# Shaping an antibody interface against IbaG

The target is the acid stress protein IbaG from Escherichia coli: MENNEIQSVLMNALSLQEVHVSGDGSHFQVIAVGELFDGMSRVKKQQTVYGPLMEYIADNRIHAVSIKAYTPAEWARDRKLNGF

The starting binder is an antibody Fv: VH: QVQLVESGGGVVRPGRSLRLSCAASGFTFSSYDMNWVRQAPGKGLEWVAYIKYNGSEKYYRDSVKGRFTISRDDSKNTLYLQMNSLRTEDTAVYYCARESPLESKGGIFWYVMNVWGLGTTVTVSS VL: DIVMTQSPLSLSVTPGEPASISCRSSQSLVDPYGINYIDWYLQKPGHSPQLLIYLAFNRLSGVPDRFSGSGSGTEYTLKISRVEAEDVGVYYCMQVLDDPPTFGQGTKLEIK

Folding the sequences together gives this model.
């Protein structure tokens, strides 16, 4: 599965401001930025992002995915640490 | 090698303060979320506090909210726990623990406390 | 807070025999995607806790394959297929579904 396909799935399924995907075609890293994360627990943030991806994990188009979830305010502080 | 070493424990009276330190080495400290977990003498483990790698999120168990402050100084590779208004029930060995993302069979990465310090003892008594 | 209840609280096992430690949660730990939010730790005498199993079934690298986790919902089990002397210590389950994360009260494993 391509990085831009994962980005599109998440942008279509969730109210996100930004999505950044990196990976080698089987292992992916997702940075999701959205106001919806405000007030969510750590577990809820993870579940919210990997939920739309679960069908692709189940059919092996994604072997593994790691997720970093940010509010836009938090991302504004952190974007340079992630190469943005 | 990856190592965490706590310090700053001691014997204090109720109502006093202590600051615990956790010195990290052998890994990029600024990339990892950190926790404090405690264990009262002869008792089980109890989670105390969490801090995100960038310092933007902190969570505490209810019994320490308003009294304890978790913090980090990435320039010193050190995690802190400021403990104010100490009570006898705060008597414990305090461990710092590093979270690491690990792959699971379900195809997601999950954050687990897989690196622990040696612990430092806090005794609060009259 | 989710309450984690372990049984038994103490267990004596002959070397080479199996051991089974149960953990019950006050709420379901499984999410809609089938992920079970429970980790297992061992604290050997005089040592810090060490992670054994995460998300119910995932053995940490370096943990012997005689350790396995099972269960779903509110009931979970840590099994040791053949107990060795090095397995002595206190075993803890910990739920990681909800804040605050909470531990069971521990199960002490001893060798007969």
């Amino acid at each position: 599965m391509e990085n831009n396909e994962i980005q599109s799935v998440l942008m279509n399924a969730l109210s996100l401001q930004e999505v950044h995907v990196s990976g080698d075609g089987s292992h992916f890293q997702v940075i999701a930025v959205g106001e919806l994360f405000d007030g969510m627990s750590r577990v809820k943030k993870q579940q919210t992002v990997y939920g739309p991806l679960m069908e692709y994990i189940a059919d092996n188009r994604i072997h593994a995915v790691s997720i970093k979830a940010y509010t836009p305010a938090e991302w504004a502080r952190d974007r340079k640490l992630n190469g943005f | 090698q990856v190592q965490l070493v706590e310090s700053g424990g001691g014997v204090v009276r109720p109502g006093r303060s202590l600051r615990l330190s956790c010195a990290a080495s052998g890994f990029t400290f600024s990339s990892y979320d950190m926790n404090w977990v405690r264990q009262a003498p002869g008792k089980g483990l109890e989670w105390v506090a969490y801090i995100k790698y960038n310092g933007s999120e902190k969570y505490y168990r209810d019994s320490v909210k308003g009294r304890f402050t978790i913090s980090r100084d990435d320039s010193k590779n050190t995690l802190y726990l400021q403990m104010n208004s100490l009570r006898t029930e705060d008597t414990a060995v305090y461990y710092c623990a590093r979270e690491s993302p690990l792959e699971s069979k379900g195809g997601i990465f999950w954050y687990v406390m897989n690196v622990w310090g040696l612990g430092t003892t806090v005794t609060v008594s009259s | 807070d989710i309450v984690m209840t372990q049984s038994p609280l103490s267990l004596s096992v002959t070397p080479g025999e199996p051991a089974s430690i149960s953990c019950r949660s006050s709420q379901s730990l499984v999410d809609p995607y089938g992920i079970n939010y429970i980790d297992w730790y061992l604290q050997k005498p005089g040592h810090s806790p060490q992670l054994l199993i995460y998300l119910a079934f995932n053995r940490l690298s370096g943990v012997p394959d005689r350790f396995s986790g099972s269960g779903s919902g509110t009931e979970y089990t840590l099994k040791i297929s053949r107990v060795e002397a090095e397995d002595v210590g206190v075993y803890y389950c910990m739920q990681v579904l909800d804040d605050p994360p909470t531990f069971g009260q521990g199960t002490k494993l001893e060798i007969k």

Residues are numbered sequentially along each chain, and the binder's are labeled heavy or light. Every structure and binding outcome here is computed rather than measured.

Heavy CDR-H2 faces a charged patch that includes target Arg42, Lys45, Glu74 and Asp78. CDR-H3 runs along a strand at target Ala64 to Ser66, near His27 and His63. Light CDR-L1 meets a helical face bearing target Val43, Gln47, Tyr50 and Met54.

## The charged patch and the strand edge

If we introduce heavy Y53D in CDR-H2 and light P101H in CDR-L3, should we expect the binder to improve?

Yes, a slight improvement is expected. Heavy Tyr53 hydrogen-bonds to target Tyr70 and Asp78. Aspartate keeps the Tyr70 bond and adds a salt bridge to target Lys68, though it sits near the like-charged Asp78. Light His101 hydrogen-bonds to target Arg42, where proline has no lasting contact. Either substitution could be responsible, and both enter the working design, the best so far.

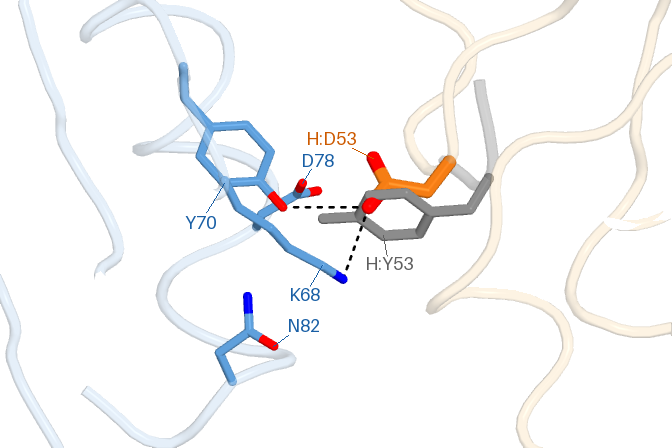
Heavy Y53D, with the old side chain gray, the new one orange, and target Lys68, Tyr70 and Asp78 blue. These views use one predicted model apiece and draw its polar contacts as dashes; only those that persist from model to model count as bonds in the text.

Would heavy G107T in CDR-H3, with light D31Y in CDR-L1, be predicted to bind less well than the working design?

Yes, weaker binding is predicted. Threonine keeps glycine's backbone bond to target Val65 and adds contacts with His63 and Ala64, but heavy Glu103 loses its hold on target His27 and Ala64. Light Tyr31 trades a hydrogen bond to target Gln47 for packing against Val43 and Gln47. Crowding along the strand is one possible cause, and neither substitution is kept.

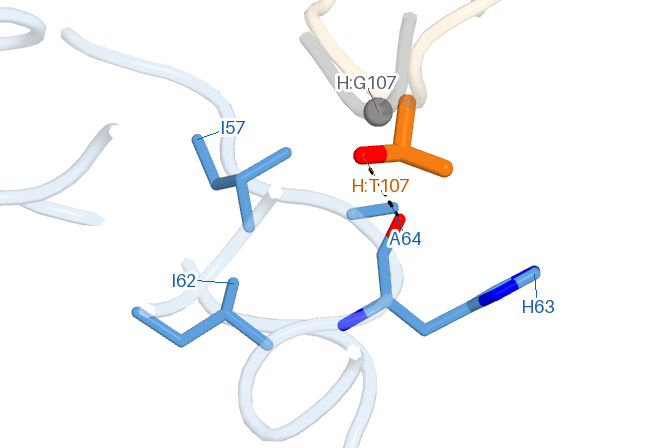
Heavy G107T beside target His63 and Ala64.

Up, down or flat: how does heavy K52S in CDR-H2 affect predicted binding?

Down. Lysine forms a salt bridge with target Glu74, bonds to the Ala69 backbone and rests against Tyr70. Serine, probably too short to reach, makes no stable contact. That loss seems to outweigh removing a positive charge near target Lys45.

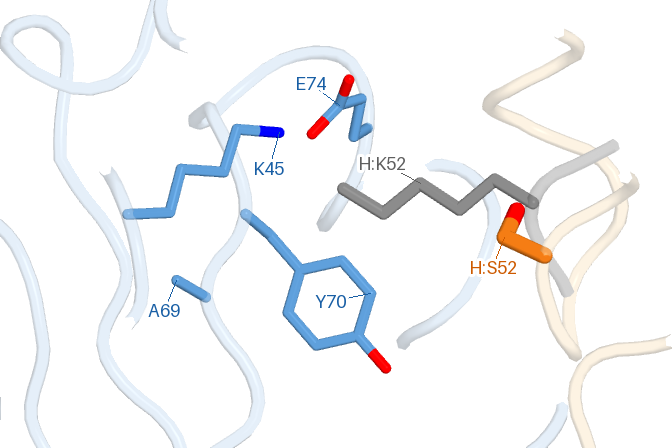
Heavy K52S with target Lys45, Ala69, Tyr70 and Glu74.

Should heavy P101E in CDR-H3 be predicted to bind worse than the working design?

No, it is predicted to bind better, and it is kept. Proline makes no lasting contact, whereas glutamate hydrogen-bonds to target Ser66. A carboxylate suits that hydroxyl, which may explain the gain even though heavy Asp53 loses its bridge to target Lys68.

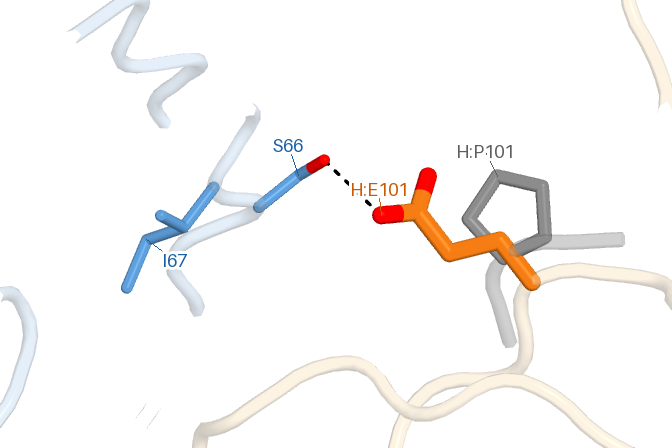
Heavy P101E near target Ser66 and Ile67.

If we introduce heavy G106Q in CDR-H3, should we expect an improvement?

Yes, a slight one is expected, and the substitution carries forward. Glycine and glutamine both only graze target Ile57, so the contacts do not explain the gain.

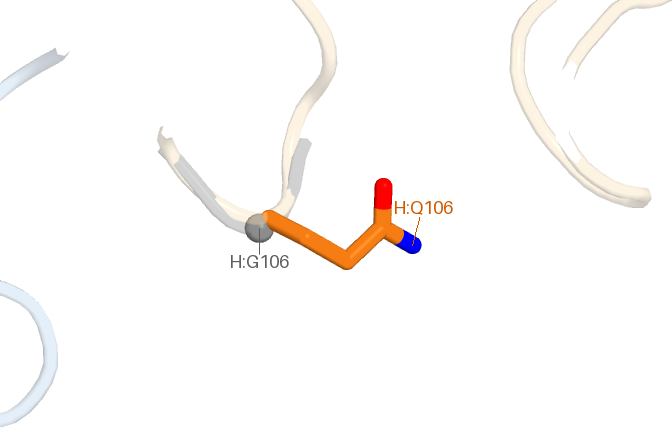
Heavy G106Q, with no target residue near enough to draw.

## Around target Asp78 and the helical face

Would weaker binding be expected from heavy N54K in CDR-H2 together with heavy E103L in CDR-H3?

Yes, weaker binding is expected. Heavy Asn54 hydrogen-bonds to target Glu74 and Asp78, while lysine lies against Asp78 and Leu81 and bonds to Arg77 through its backbone. Heavy Leu103 still touches target Ala64 but cannot make glutamate's hydrogen bonds to His27 and His63. Polar losses at either position could account for the decline.

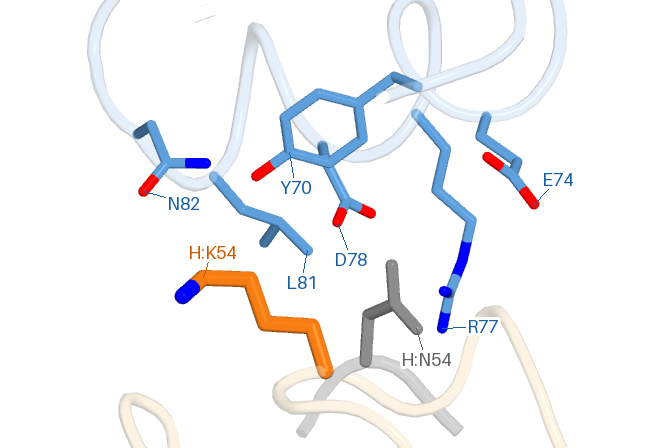
Heavy N54K among target Glu74, Arg77, Asp78 and Leu81.

Does predicted binding go up, go down or stay flat with heavy N54D and light H101L?

Down, slightly. Heavy Asp54 gains a backbone bond to target Arg77, but gives up asparagine's hydrogen bonds and puts a negative charge beside target Asp78. Light Leu101 loses histidine's bond to target Arg42. Repulsion and lost bonds are both plausible costs.

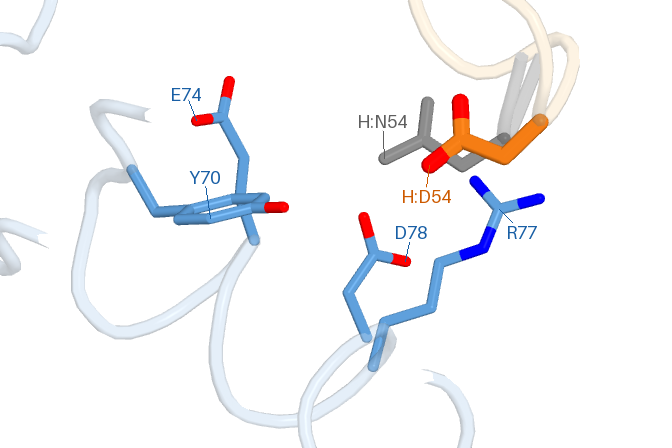
Heavy N54D with target Glu74, Arg77 and Asp78.

Should we expect heavy I108N in CDR-H3 to bind worse than the working design?

Yes, worse binding is expected. Both side chains lie against target Tyr50, but a polar amide probably suits the aromatic ring less well than a hydrocarbon does. Neighboring heavy Phe109 also loses its backbone bond to target Val65.

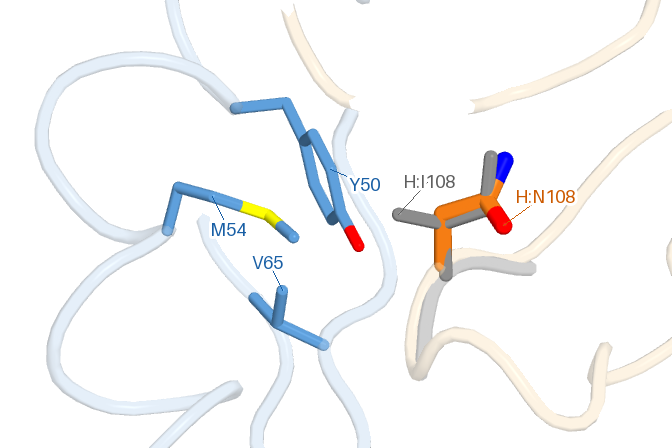
Heavy I108N beside target Tyr50, Met54 and Val65.

If we introduce heavy G107E and, in CDR-L1, light Y37P, should we expect the binder to improve?

No, expect a large decline. Light Tyr37 touches target Val43 and hydrogen-bonds to Tyr50, while proline does neither and may distort the loop. Heavy Glu107 keeps the backbone bond to target Val65 and presses against His63, as heavy Glu103 loses its bonds to the target histidines. The two effects cannot be separated.

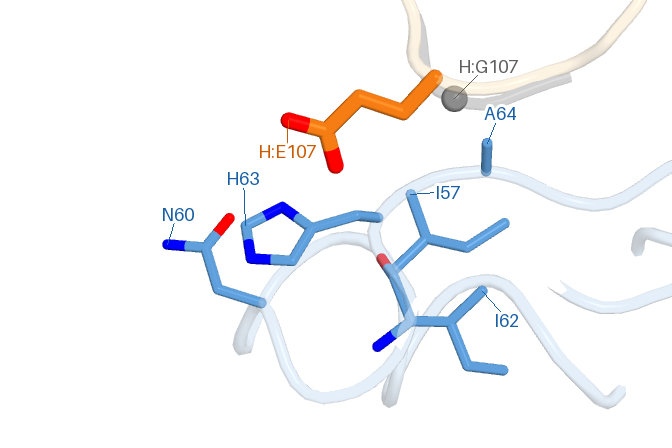
Heavy G107E near target Ile57, His63 and Ala64.

Would heavy I108V be predicted to bind less well than the working design?

No, comparable binding is predicted. Like isoleucine, valine rests against target Tyr50, although light Asp31, Tyr33 and Tyr37 lose contact with that residue. Compared with asparagine, this suggests that hydrophobic character matters more here than exact size. The working design keeps isoleucine.

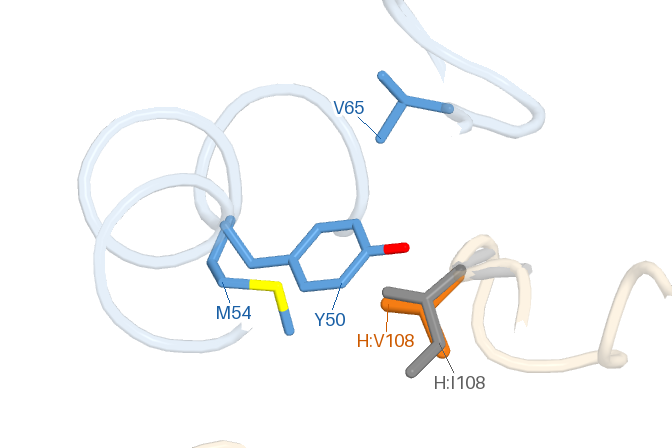
Heavy I108V beside target Tyr50, Met54 and Val65.

## The acidic helix and the histidine pair

Up, down or flat: how does heavy K52S affect predicted binding now that heavy Glu101 and Gln106 are present?

Down again. Serine loses lysine's salt bridge to target Glu74, and heavy Asn54 and Ser56 also release that residue. A restored bridge from heavy Asp53 to target Lys68 apparently fails to compensate.

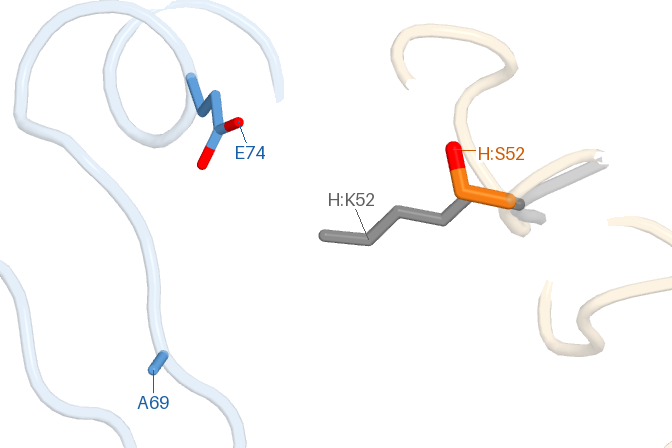
Heavy K52S with target Ala69 and Glu74.

Should heavy E103F with heavy F109I, both in CDR-H3, be expected to bind worse than the working design?

Yes, the prediction is worse. Heavy Phe103 lies against target His27 and Ala64 but lacks glutamate's hydrogen bonds to the histidines. Heavy Ile109 preserves phenylalanine's contacts along target Ala64 to Ser66 and adds a backbone bond to Tyr50. Heavy Glu101 also loses its bond to target Ser66. Lost polar contacts may be the cost, but this trial isolates neither substitution.

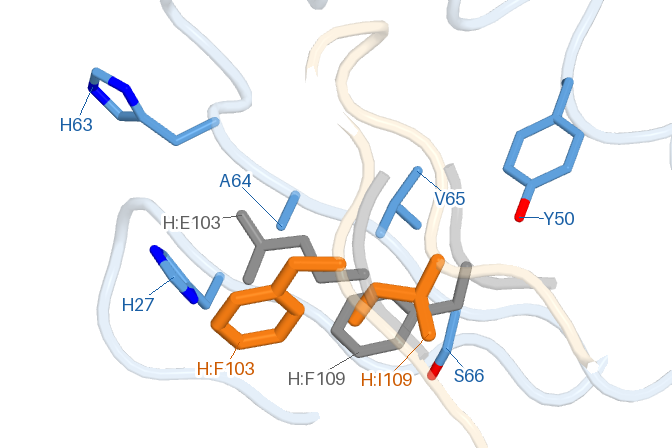
Heavy E103F and F109I with target His27, Tyr50 and His63 to Ser66.

If we introduce heavy N54S and light Y37F, should we expect the binder to improve?

Yes, improvement is expected, and both join the working design. Serine keeps asparagine's hydrogen bond to target Asp78 but not to Glu74. Phenylalanine stays against target Val43 without tyrosine's bond to target Tyr50. These losses do not explain the gain. Heavy Lys52 also loses its bridge to target Glu74, so that bridge may not be the whole reason lysine outperforms serine.

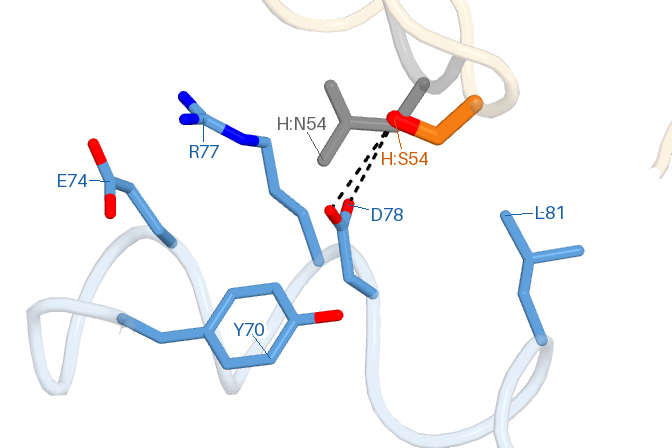
Heavy N54S among target Glu74, Arg77 and Asp78.

Would weaker binding be expected from heavy F109H?

Yes, slightly weaker binding is expected. Histidine retains the backbone bond to target Val65 and the packing against Val65 and Ser66, but loses phenylalanine's contact with His27 and Ala64. The smaller, more polar ring probably covers this surface less well.

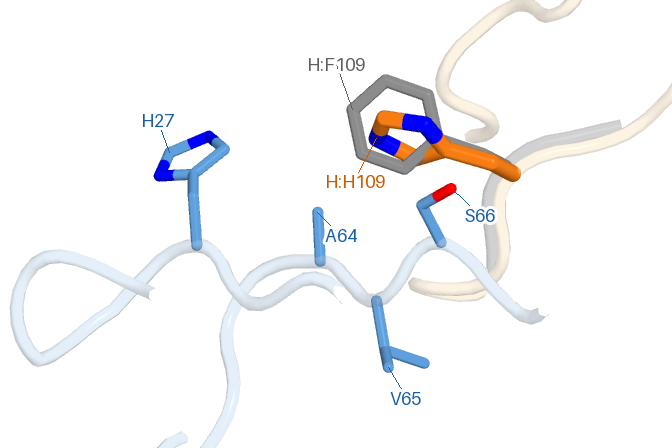
Heavy F109H against target His27, Ala64, Val65 and Ser66.

Up, down or flat: how does heavy E103F alone affect predicted binding?

Down. Phenylalanine still touches target Ala64, but the hydrogen bonds to His27 and His63 disappear, and heavy Phe109 loses contact with target His27. With the substitution isolated, the likely lesson is that these histidines favor a hydrogen-bonding partner over hydrophobic bulk.

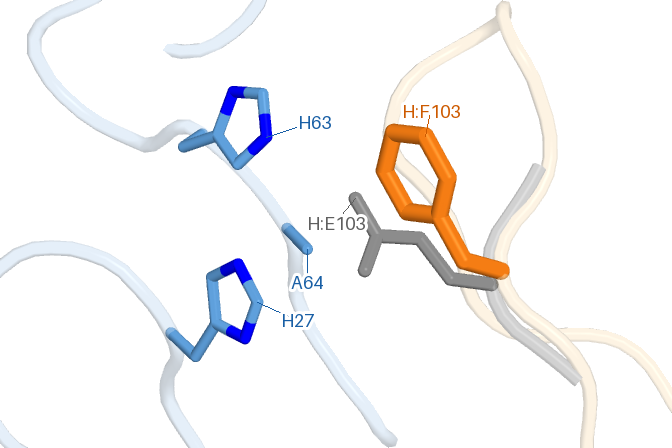
Heavy E103F with target His27, His63 and Ala64.

## The whole interface

The best design carries heavy Y53D, N54S, P101E and G106Q with light Y37F and P101H. It is predicted to bind far better than the start, and its interface is modeled with confidence.

Its sequence is: VH: QVQLVESGGGVVRPGRSLRLSCAASGFTFSSYDMNWVRQAPGKGLEWVAYIKDSGSEKYYRDSVKGRFTISRDDSKNTLYLQMNSLRTEDTAVYYCARESELESKQGIFWYVMNVWGLGTTVTVSS VL: DIVMTQSPLSLSVTPGEPASISCRSSQSLVDPYGINFIDWYLQKPGHSPQLLIYLAFNRLSGVPDRFSGSGSGTEYTLKISRVEAEDVGVYYCMQVLDDPHTFGQGTKLEIK

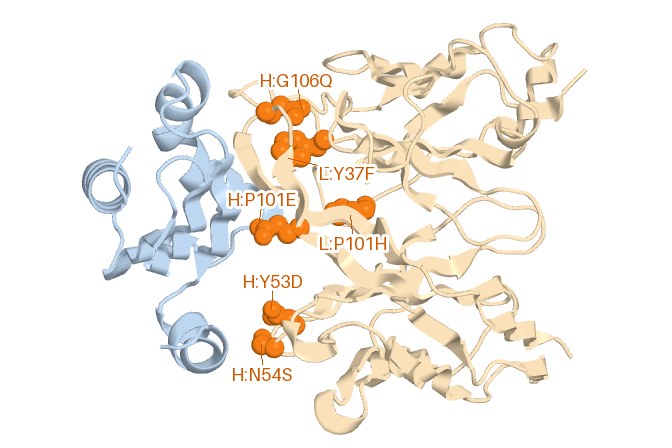
The final complex, with the target pale blue, the binder pale orange and side chains that differ from the start as orange spheres.

Along the target strand, the predictions favor glutamates at heavy 101 and 103, bonding to target Ser66 and the histidine pair respectively. They also favor a branched hydrophobic side chain at heavy 108 and, slightly, phenylalanine over histidine at heavy 109. Heavy Gly107 pairs with the backbone of target Val65, and larger residues there appear only in pairs that fare worse.

At the charged patch, they favor lysine over serine at heavy 52 and, on paired evidence, a small neutral polar residue at heavy 54. Heavy Glu99 and Glu57 form salt bridges with target Arg42 and Lys45, and heavy Tyr50 and Tyr59 lie against Arg42, though no trial varies these positions. The helical face is covered largely by aromatics, namely heavy Trp110, light Tyr33 and light Phe37, where a hydroxyl appears dispensable.

The predictions argue against hydrophobic replacements at heavy 103 and a polar amide at heavy 108. More tentatively, since these come only in pairs, they disfavor charge at heavy 54, bulk at heavy 107 and proline at light 37.